# Antibody Fv designs against a gammaproteobacterial thioredoxin family protein

Target sequence: AGQPVLLDWYADWCISCKVIEHEVLNAAQVQPQLAAFKLLRFDISASNAEQRSLLDRYQLFGPPALLFFAANGSEITADRVIGEINAGEFAQILTRVRGKLGL

Starting Fv, numbered sequentially along each chain: VH: DVQLQESGPSLVKPSQTLSLTCSVTGDSITNNVWSWIRKFPGNRLEYMGYVFNRRSLNYNPSLKSRISITRDTSKNQYYLDLNSVTTEDTATYYCANGLMSYWGQGTLVTVSA VL: DIVLTQSPATLSVTPGNSVSLSCRASQSDTLPRHWYQQKSHESPRLLIKFVDRLNSGIPSRFSGSGSGTDFTLSINSVETEDFGMYFCQQTTNYLATFGGGTKLEIK

Folding the sequences together gives this model.
């Protein structure tokens, strides 16, 4: 309620997720823009039935994935990040999403 | 319901580019991942790659030097371009959505001189 | 480099009997497993997603199970429309890998 969300789909066995965390989310051109969002992580490392049902609900094969939600809870599905991305590309996506959200 | 339909040539000469179109009806392509898969003679399936948008896409490493998957949201279509084909690229080509719960009918492409 | 090995390559069965199809991964990952059916002259059809979740419209005689490196598709009381090819699949970084398939045929 009241804050946009960036939902980070993650697993311990996901090498690309670790690269994204260390090289994309922590990048200087990205970090200031993340301040506009509540950062949440969904950890699917165990691949248990609950985690699999959530992947199915969101129609995701697995990590890595970054999903954006408006403050009212609706998803901006067109701006999902599916798979690997570099910091420059992600910064451009963040600018576009913040523009759509008036941030 | 979502429906996918492949279109394009059924015969391509070696060294040319294979170009296929997938037309999607029943949903907008903007909000989903879209894939190309091919089936070789002998029933082997090969995942070729996907496109979500210009920045979220990837290709099978074995094809990466010669494949391109693109989309046109105004036409609700996405495309496969496979360069420098050989007879080993003879296969039935399918388009499919991200979880591959919907598949096109498939189109046989023969690469022959 | 995950290889999915399906066995047997061909399975002959009398309709009404039950069967199990095996998919074994070369590595013990926690990656989801999915199953597809392809009948002659048809496109593949998703049967089971995420190991054990039945896709919409698929008969309940199909079920999936497994963990680690070993996954199974079970068909309880095979019907004549079930004959065809069956493929297992997993995904790493959104690049899918398919097994070599099991042909289910009438005995």
């Amino acid at each position: 309620a009241g804050q946009p969300v960036l939902l980070d789909w993650y697993a311990d066995w996901c090498i690309s997720c670790k690269v994204i965390e260390h090289e994309v989310l922590n990048a200087a051109q990205v970090q200031p823009q993340l301040a506009a969002f509540k950062l949440l992580r969904f950890d699917i490392s165990a691949s248990n039935a609950e985690q699999r049902s959530l992947l199915d609900r969101y129609q995701l094969f697995g990590p890595p994935a970054l999903l954006f939600f408006a403050a009212n809870g609706s998803e901006i599905t067109a701006d999902r990040v599916i798979g690997e991305i570099n910091a420059g590309e992600f910064a451009q996506i963040l600018t576009r999403v913040r523009g759509k959200l008036g941030l | 319901d979502v429906q996918l339909q492949e279109s394009g040539p059924s015969l391509v000469k070696p060294s040319q580019t294979l170009s296929l179109t997938c037309s999607v009806t029943g949903d907008s392509i903007t909000n989903n991942v879209w894939s190309w898969i091919r089936k070789f003679p002998g029933n082997r399936l090969e995942y070729m790659g996907y496109v979500f948008n210009r920045r979220s896409l990837n290709y099978n490493p074995s094809l990466k030097s010669r494949i391109s998957i693109t989309r046109d949201t105004s036409k609700n279509q996405y495309y496969l371009d496979l360069n420098s084909v050989t007879t080993e690229d003879t296969a039935t080509y399918y388009c499919a959505n991200g979880l591959m719960s919907y598949w096109g009918q498939g189109t046989l492409v023969t690469v022959s001189a | 480099d995950i290889v999915l090995t399906q066995s047997p390559a061909t399975l002959s069965v009398t309709p009404g009997n039950s069967v199990s199809l095996s998919c074994r991964a070369s590595q013990s990952d926690t990656l989801p497993r999915h199953w597809y059916q392809q009948k002659s002259h048809e496109s593949p059809r998703l049967l089971i997603k995420f190991v054990d979740r039945l896709n919409s419209g698929i008969p309940s005689r199909f079920s999936g199970s497994g963990s680690g490196t070993d996954f199974t598709l079970s068909i309880n009381s095979v019907e004549t429309e079930d004959f065809g090819m069956y493929f297992c699949q997993q995904t790493t970084n959104y690049l899918a890998t398919f097994g070599g398939g099991t042909k289910l045929e009438i005995k």

All structures and effects on binding described here were computed, not measured.

## The target's Trp13 loop and Glu89 helix

Design 1 changed light-chain threonine 30 to glycine in CDR-L1. The threonine hydrogen-bonded to target Trp13 and the Ser45 backbone, and through its own backbone to target Ser47. The design ranked about level with the parent sequence and was not kept. Only the Ser47 bond survived, suggesting that the side-chain bonds added little.

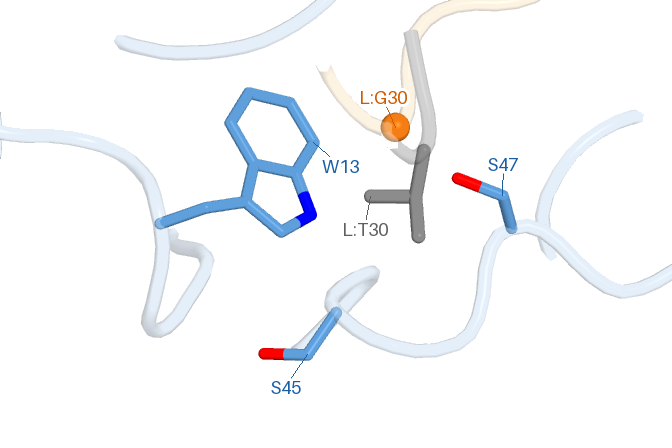
Light-chain threonine 30 to glycine near target Trp13, Ser45 and Ser47, with the old side chain gray, the new residue orange and the target blue. Each close-up shows one of several predicted models, with close polar atoms joined by dashes; the description keeps to bonds found in a majority of the models.

Design 2 changed heavy-chain arginine 55 to serine in CDR-H2, where the arginine lay against target Glu89 and Ile93 and hydrogen-bonded to Gln92. Predicted affinity increased, and this became the parent sequence. Serine only grazed target Glu84, Ile85, Glu89 and Ile93, so new contacts do not explain the gain. A flexible, charged side chain may have been costly to hold against this partly nonpolar surface.

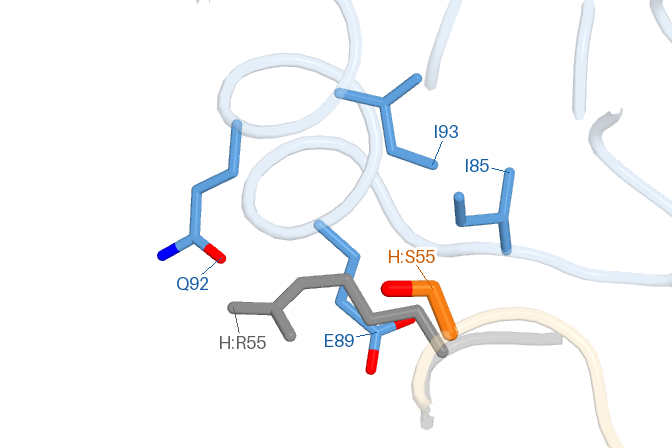
Heavy-chain arginine 55 to serine, with target Ile85, Glu89, Gln92 and Ile93.

In design 3, light-chain leucine 31, which rested on target Trp13, was changed to phenylalanine. The ranking hardly moved, and leucine was retained. The ring met the same tryptophan and found no other partner, so either hydrophobic group apparently sufficed.

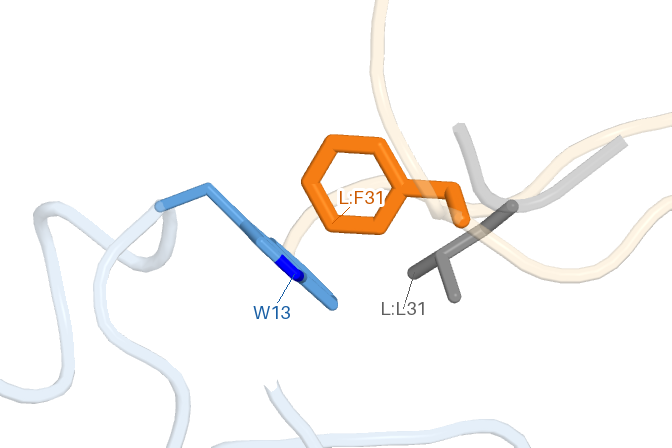
Light-chain leucine 31 to phenylalanine, beside target Trp13.

## The target's Phe61 loop and surrounding surfaces

Design 4 changed light-chain tyrosine 94 to tryptophan in CDR-L3. The tyrosine contacted target Phe61, Gly62 and Ile82 and hydrogen-bonded to the Gly62 backbone. This design ranked higher and became the parent sequence. Tryptophan lay against target Leu60, Phe61 and Ile82, with hydrogen bonds to the backbone of Gly62 and Pro64. The larger indole probably covered more of this hydrophobic patch while still offering a donor to its exposed backbone.

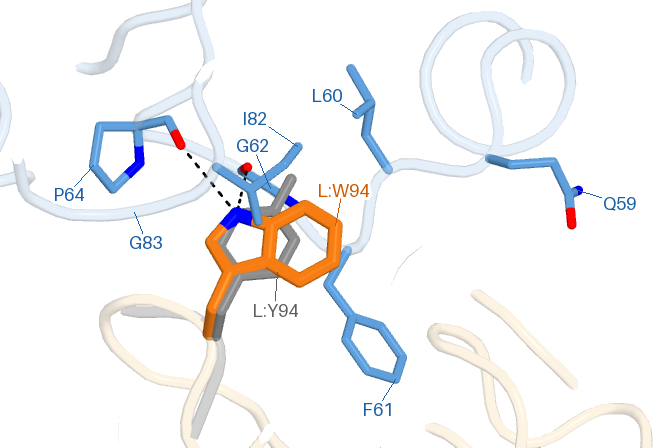
Light-chain tyrosine 94 to tryptophan, with target Leu60, Phe61, Gly62, Pro64 and Ile82.

Design 5 changed light-chain phenylalanine 50 to leucine in CDR-L2. The phenylalanine sat against target Arg52, Leu55, Asp56 and Phe61, and its backbone hydrogen-bonded to Arg52. Predicted affinity decreased sharply, and the replacement was dropped. Leucine reached the same residues, but heavy-chain Met100 and light-chain Trp94 both lost contact with target Phe61. A broad, flat ring may be needed to fill this site and support the packing around it.

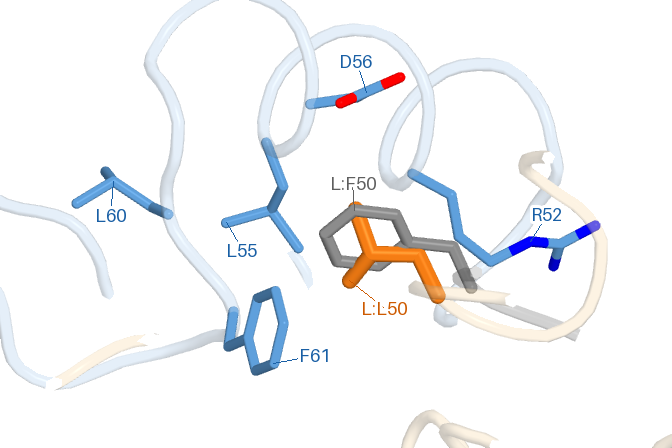
Light-chain phenylalanine 50 to leucine, with target Arg52, Leu55, Asp56, Leu60 and Phe61.

Design 6 combined heavy-chain arginine 54 to glutamate with heavy-chain serine 55 to phenylalanine. The arginine had only brushed target Glu89, while the serine in the parent sequence touched target Ile85 and Glu89. The pair ranked higher, and both replacements were carried forward. Glutamate formed a salt bridge with target Arg96, phenylalanine lay along target Glu89, Gln92 and Ile93, and heavy-chain Asn53 gained a hydrogen bond to the target's Ala78 backbone. Charge pairing and better coverage of the helix could each have helped, but their effects were not separated.

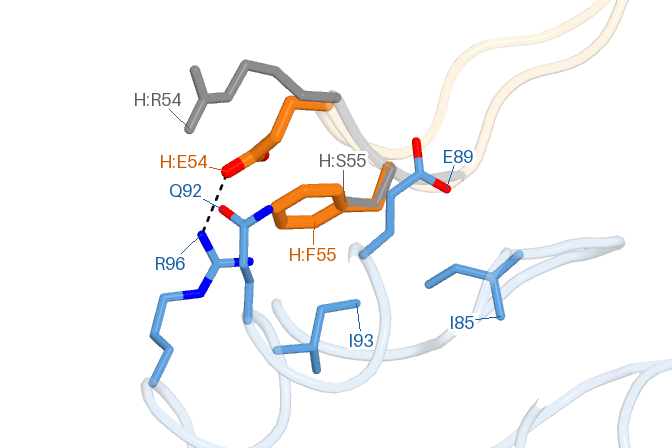
Heavy-chain arginine 54 to glutamate and serine 55 to phenylalanine, with target Ile85, Glu89, Gln92, Ile93 and Arg96.

Design 7 changed light-chain arginine 53 to isoleucine. The arginine contacted target Ser53 and formed a salt bridge with target Asp56. Predicted affinity was essentially unchanged, so the parent sequence stood. Isoleucine kept only a packing contact with Asp56. The bridge may have been dispensable because light-chain Lys49 also paired with that aspartate in the parent sequence.

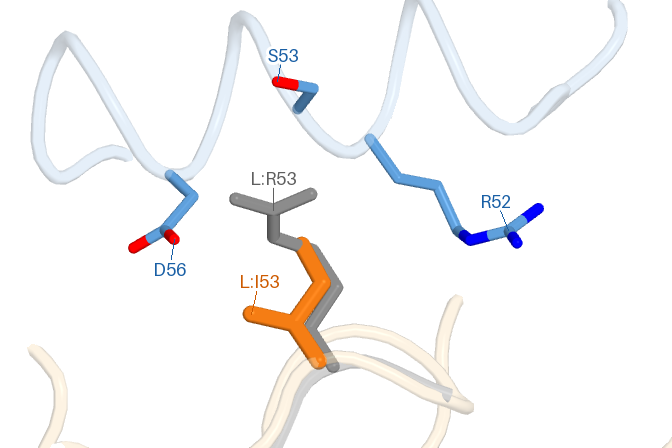
Light-chain arginine 53 to isoleucine, with target Arg52, Ser53 and Asp56.

Design 8 changed light-chain phenylalanine 50 to lysine, removing the ring that lay among target Arg52, Leu55, Asp56 and Phe61. It ranked far lower and was discarded. Lysine bridged to target Asp56 and hydrogen-bonded to the Leu60 backbone but no longer touched Phe61. Light-chain Lys49 lost its own bridge to Asp56, and light-chain Thr30 its bond to target Trp13. The new charge seemingly displaced an existing pairing without making up for the ring.

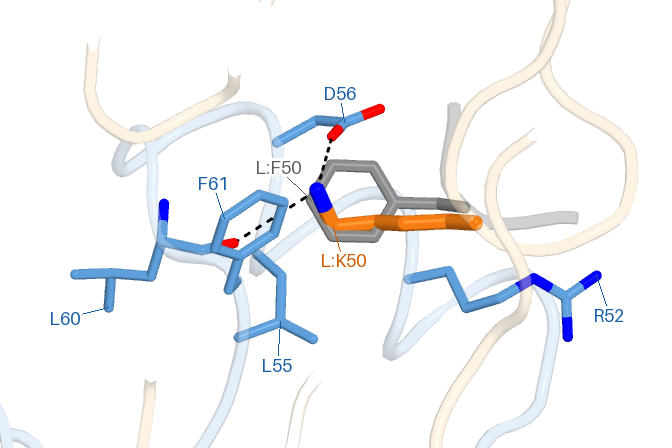
Light-chain phenylalanine 50 to lysine, with target Arg52, Leu55, Asp56, Leu60 and Phe61.

Design 9 repeated light-chain threonine 30 to glycine in the updated parent sequence, where the threonine touched and hydrogen-bonded to target Trp13 and made a backbone bond to target Ser47. The rank was again similar, and threonine stayed. Glycine preserved the Ser47 bond, and light-chain Trp94 picked up a contact with target Gly83. The side chain thus appeared optional in both backgrounds.

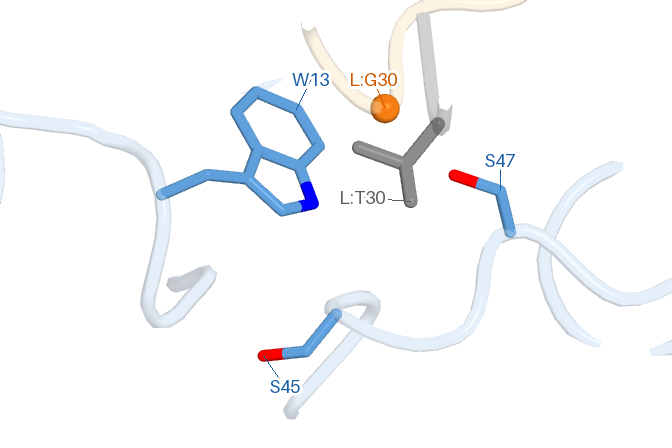
Light-chain threonine 30 to glycine, with target Trp13, Ser45 and Ser47.

Design 10 changed light-chain phenylalanine 50 to tyrosine at the site lined by target Arg52, Leu55, Asp56 and Phe61. Predicted affinity held steady, and the replacement was not adopted. Tyrosine traded the Phe61 contact for one with target Leu60 and added hydrogen bonds to the Leu55 and Leu60 backbone. Alongside the leucine and lysine results, this suggested that the aromatic ring mattered more than direct contact with Phe61 or extra polar bonds.

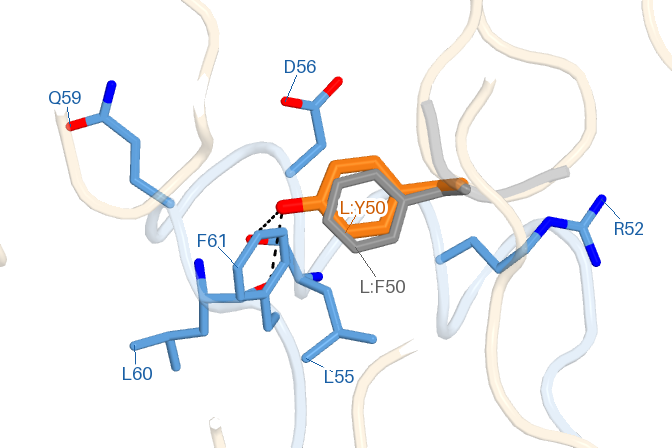
Light-chain phenylalanine 50 to tyrosine, with target Arg52, Leu55, Asp56, Leu60 and Phe61.

## The antibody's CDR2 and CDR3 loops and their neighbors

Design 11 paired light-chain aspartate 52 to glutamate with light-chain asparagine 93 to glutamine. The aspartate formed a salt bridge with target Arg52, and the asparagine hydrogen-bonded to target Ser16 and Glu84. A large decrease in predicted affinity followed, and neither replacement was kept. Glutamate maintained the bridge, while glutamine bonded to Ser16 and touched target Cys14 but lost Glu84. Despite some new contacts elsewhere, light-chain His34 and Phe50 parted from target Phe61, and light-chain Trp94 from target Leu60. Either longer side chain, or both, may have shifted the light chain off this loop.

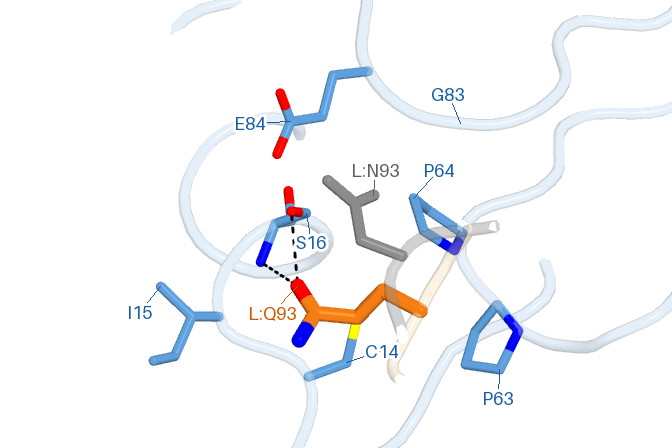
Light-chain asparagine 93 to glutamine, with target Cys14, Ser16 and Glu84.

Design 12 combined heavy-chain serine 56 to threonine with heavy-chain leucine 99 to phenylalanine in CDR-H3. The serine touched target Ile82 and hydrogen-bonded to its backbone, and the leucine contacted target Gln59 and Phe61. The design ranked lower and was set aside. Phenylalanine kept leucine's partners, but threonine lacked the hydrogen bond, and heavy-chain Phe52 lost contact with Ile82. A looser grip on Ile82 may have outweighed small gains elsewhere, although neither replacement was tested alone.

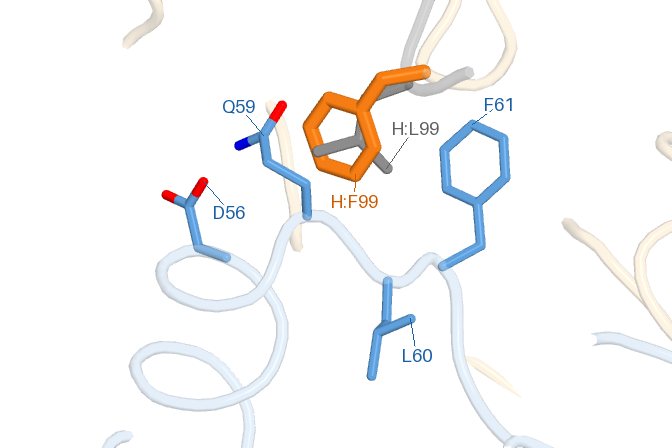
Heavy-chain leucine 99 to phenylalanine, with target Asp56, Gln59, Leu60 and Phe61.

In design 13, heavy-chain phenylalanine 52, which covered target Ala78, Arg80 and Ile82, was changed to arginine. Predicted affinity decreased, leaving the parent sequence in place. The arginine still touched Arg80 and Ile82 and bonded to the target's Thr77 backbone, while heavy-chain Asn53 bonded to the Arg80 backbone. However, the new positive charge sat close to that of Arg80, and heavy-chain Ser56 no longer packed against Ile82. Repulsion and poorer nonpolar coverage were the likely costs.

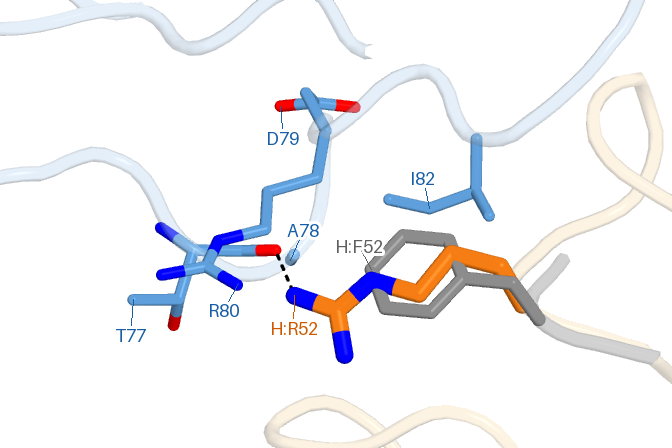
Heavy-chain phenylalanine 52 to arginine, with target Thr77, Ala78, Arg80 and Ile82.

Design 14 joined light-chain histidine 34 to isoleucine with light-chain tryptophan 94 to phenylalanine. The histidine touched target Phe61, while the tryptophan contacted target Leu60, Phe61 and Ile82 and bonded to the Gly62 and Pro64 backbone. This combination ranked much lower and was not retained. Isoleucine made no stable target contact, and light-chain Asn93 stopped packing against target Glu84. Phenylalanine still covered the hydrophobic patch but had no donor for the backbone bonds. Either replacement could have driven the decline.

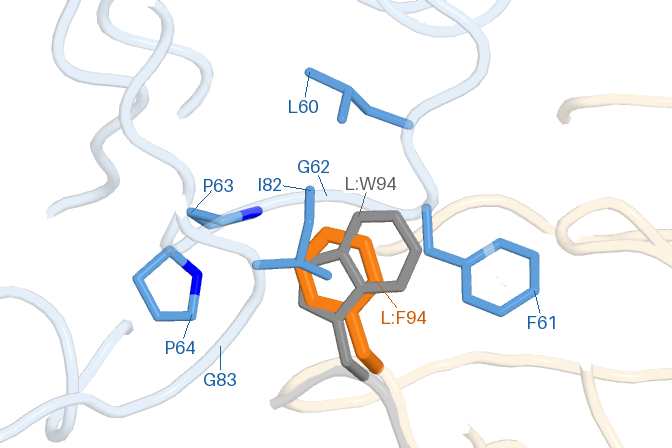
Light-chain tryptophan 94 to phenylalanine, with target Leu60, Phe61, Gly62, Pro64 and Ile82.

Design 15 changed light-chain glutamine 89, a CDR-L3 residue in marginal contact with target Phe61, to methionine. There was no appreciable change in rank, and glutamine remained. Methionine did reach the ring more fully, but Phe61 was already well surrounded and perhaps had little more to offer.

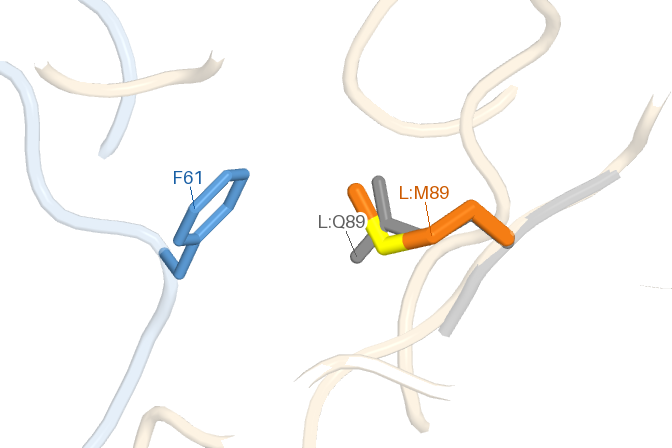
Light-chain glutamine 89 to methionine, beside target Phe61.

## The whole interface

The best sequence was design 6, which carried heavy-chain arginine 54 to glutamate, heavy-chain arginine 55 to phenylalanine (by way of serine) and light-chain tyrosine 94 to tryptophan. It ranked far higher than the starting Fv, and its interface was predicted with confidence.

Final Fv: VH: DVQLQESGPSLVKPSQTLSLTCSVTGDSITNNVWSWIRKFPGNRLEYMGYVFNEFSLNYNPSLKSRISITRDTSKNQYYLDLNSVTTEDTATYYCANGLMSYWGQGTLVTVSA VL: DIVLTQSPATLSVTPGNSVSLSCRASQSDTLPRHWYQQKSHESPRLLIKFVDRLNSGIPSRFSGSGSGTDFTLSINSVETEDFGMYFCQQTTNWLATFGGGTKLEIK

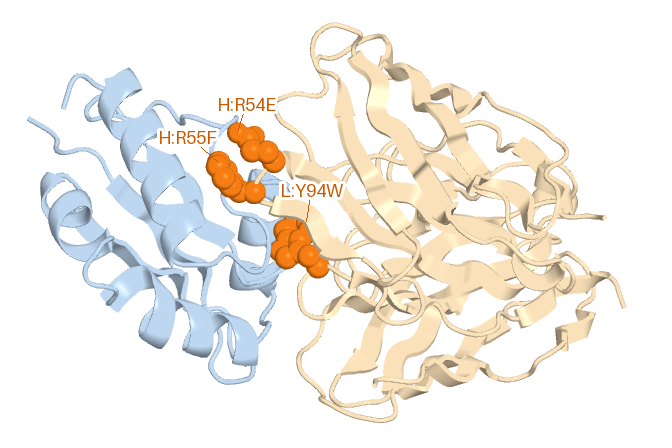
The final complex, with the target pale blue, the antibody pale orange and side chains that differ from the start shown as orange spheres.

The predictions favored an interface built around target Phe61 and Ile82. Near Phe61, they called for an aromatic ring at light-chain 50, either phenylalanine or tyrosine, and a large ring with a hydrogen-bond donor at light-chain 94, where tryptophan did best. Near Ile82, they favored an uncharged ring at heavy-chain 52 and possibly serine at heavy-chain 56, with its bond to the target backbone. On the target helix bearing Ile93 and Arg96, the preferred combination was glutamate at heavy-chain 54 with phenylalanine at 55.

Light-chain positions 30, 31, 53 and 89 tolerated the replacements tried, without predicted benefit. The predictions argued against leucine or lysine at light-chain 50, arginine at heavy-chain 52 or 55, lengthening light-chain 52 and 93 together, and paired replacements that weakened contacts around target Phe61 or Ile82.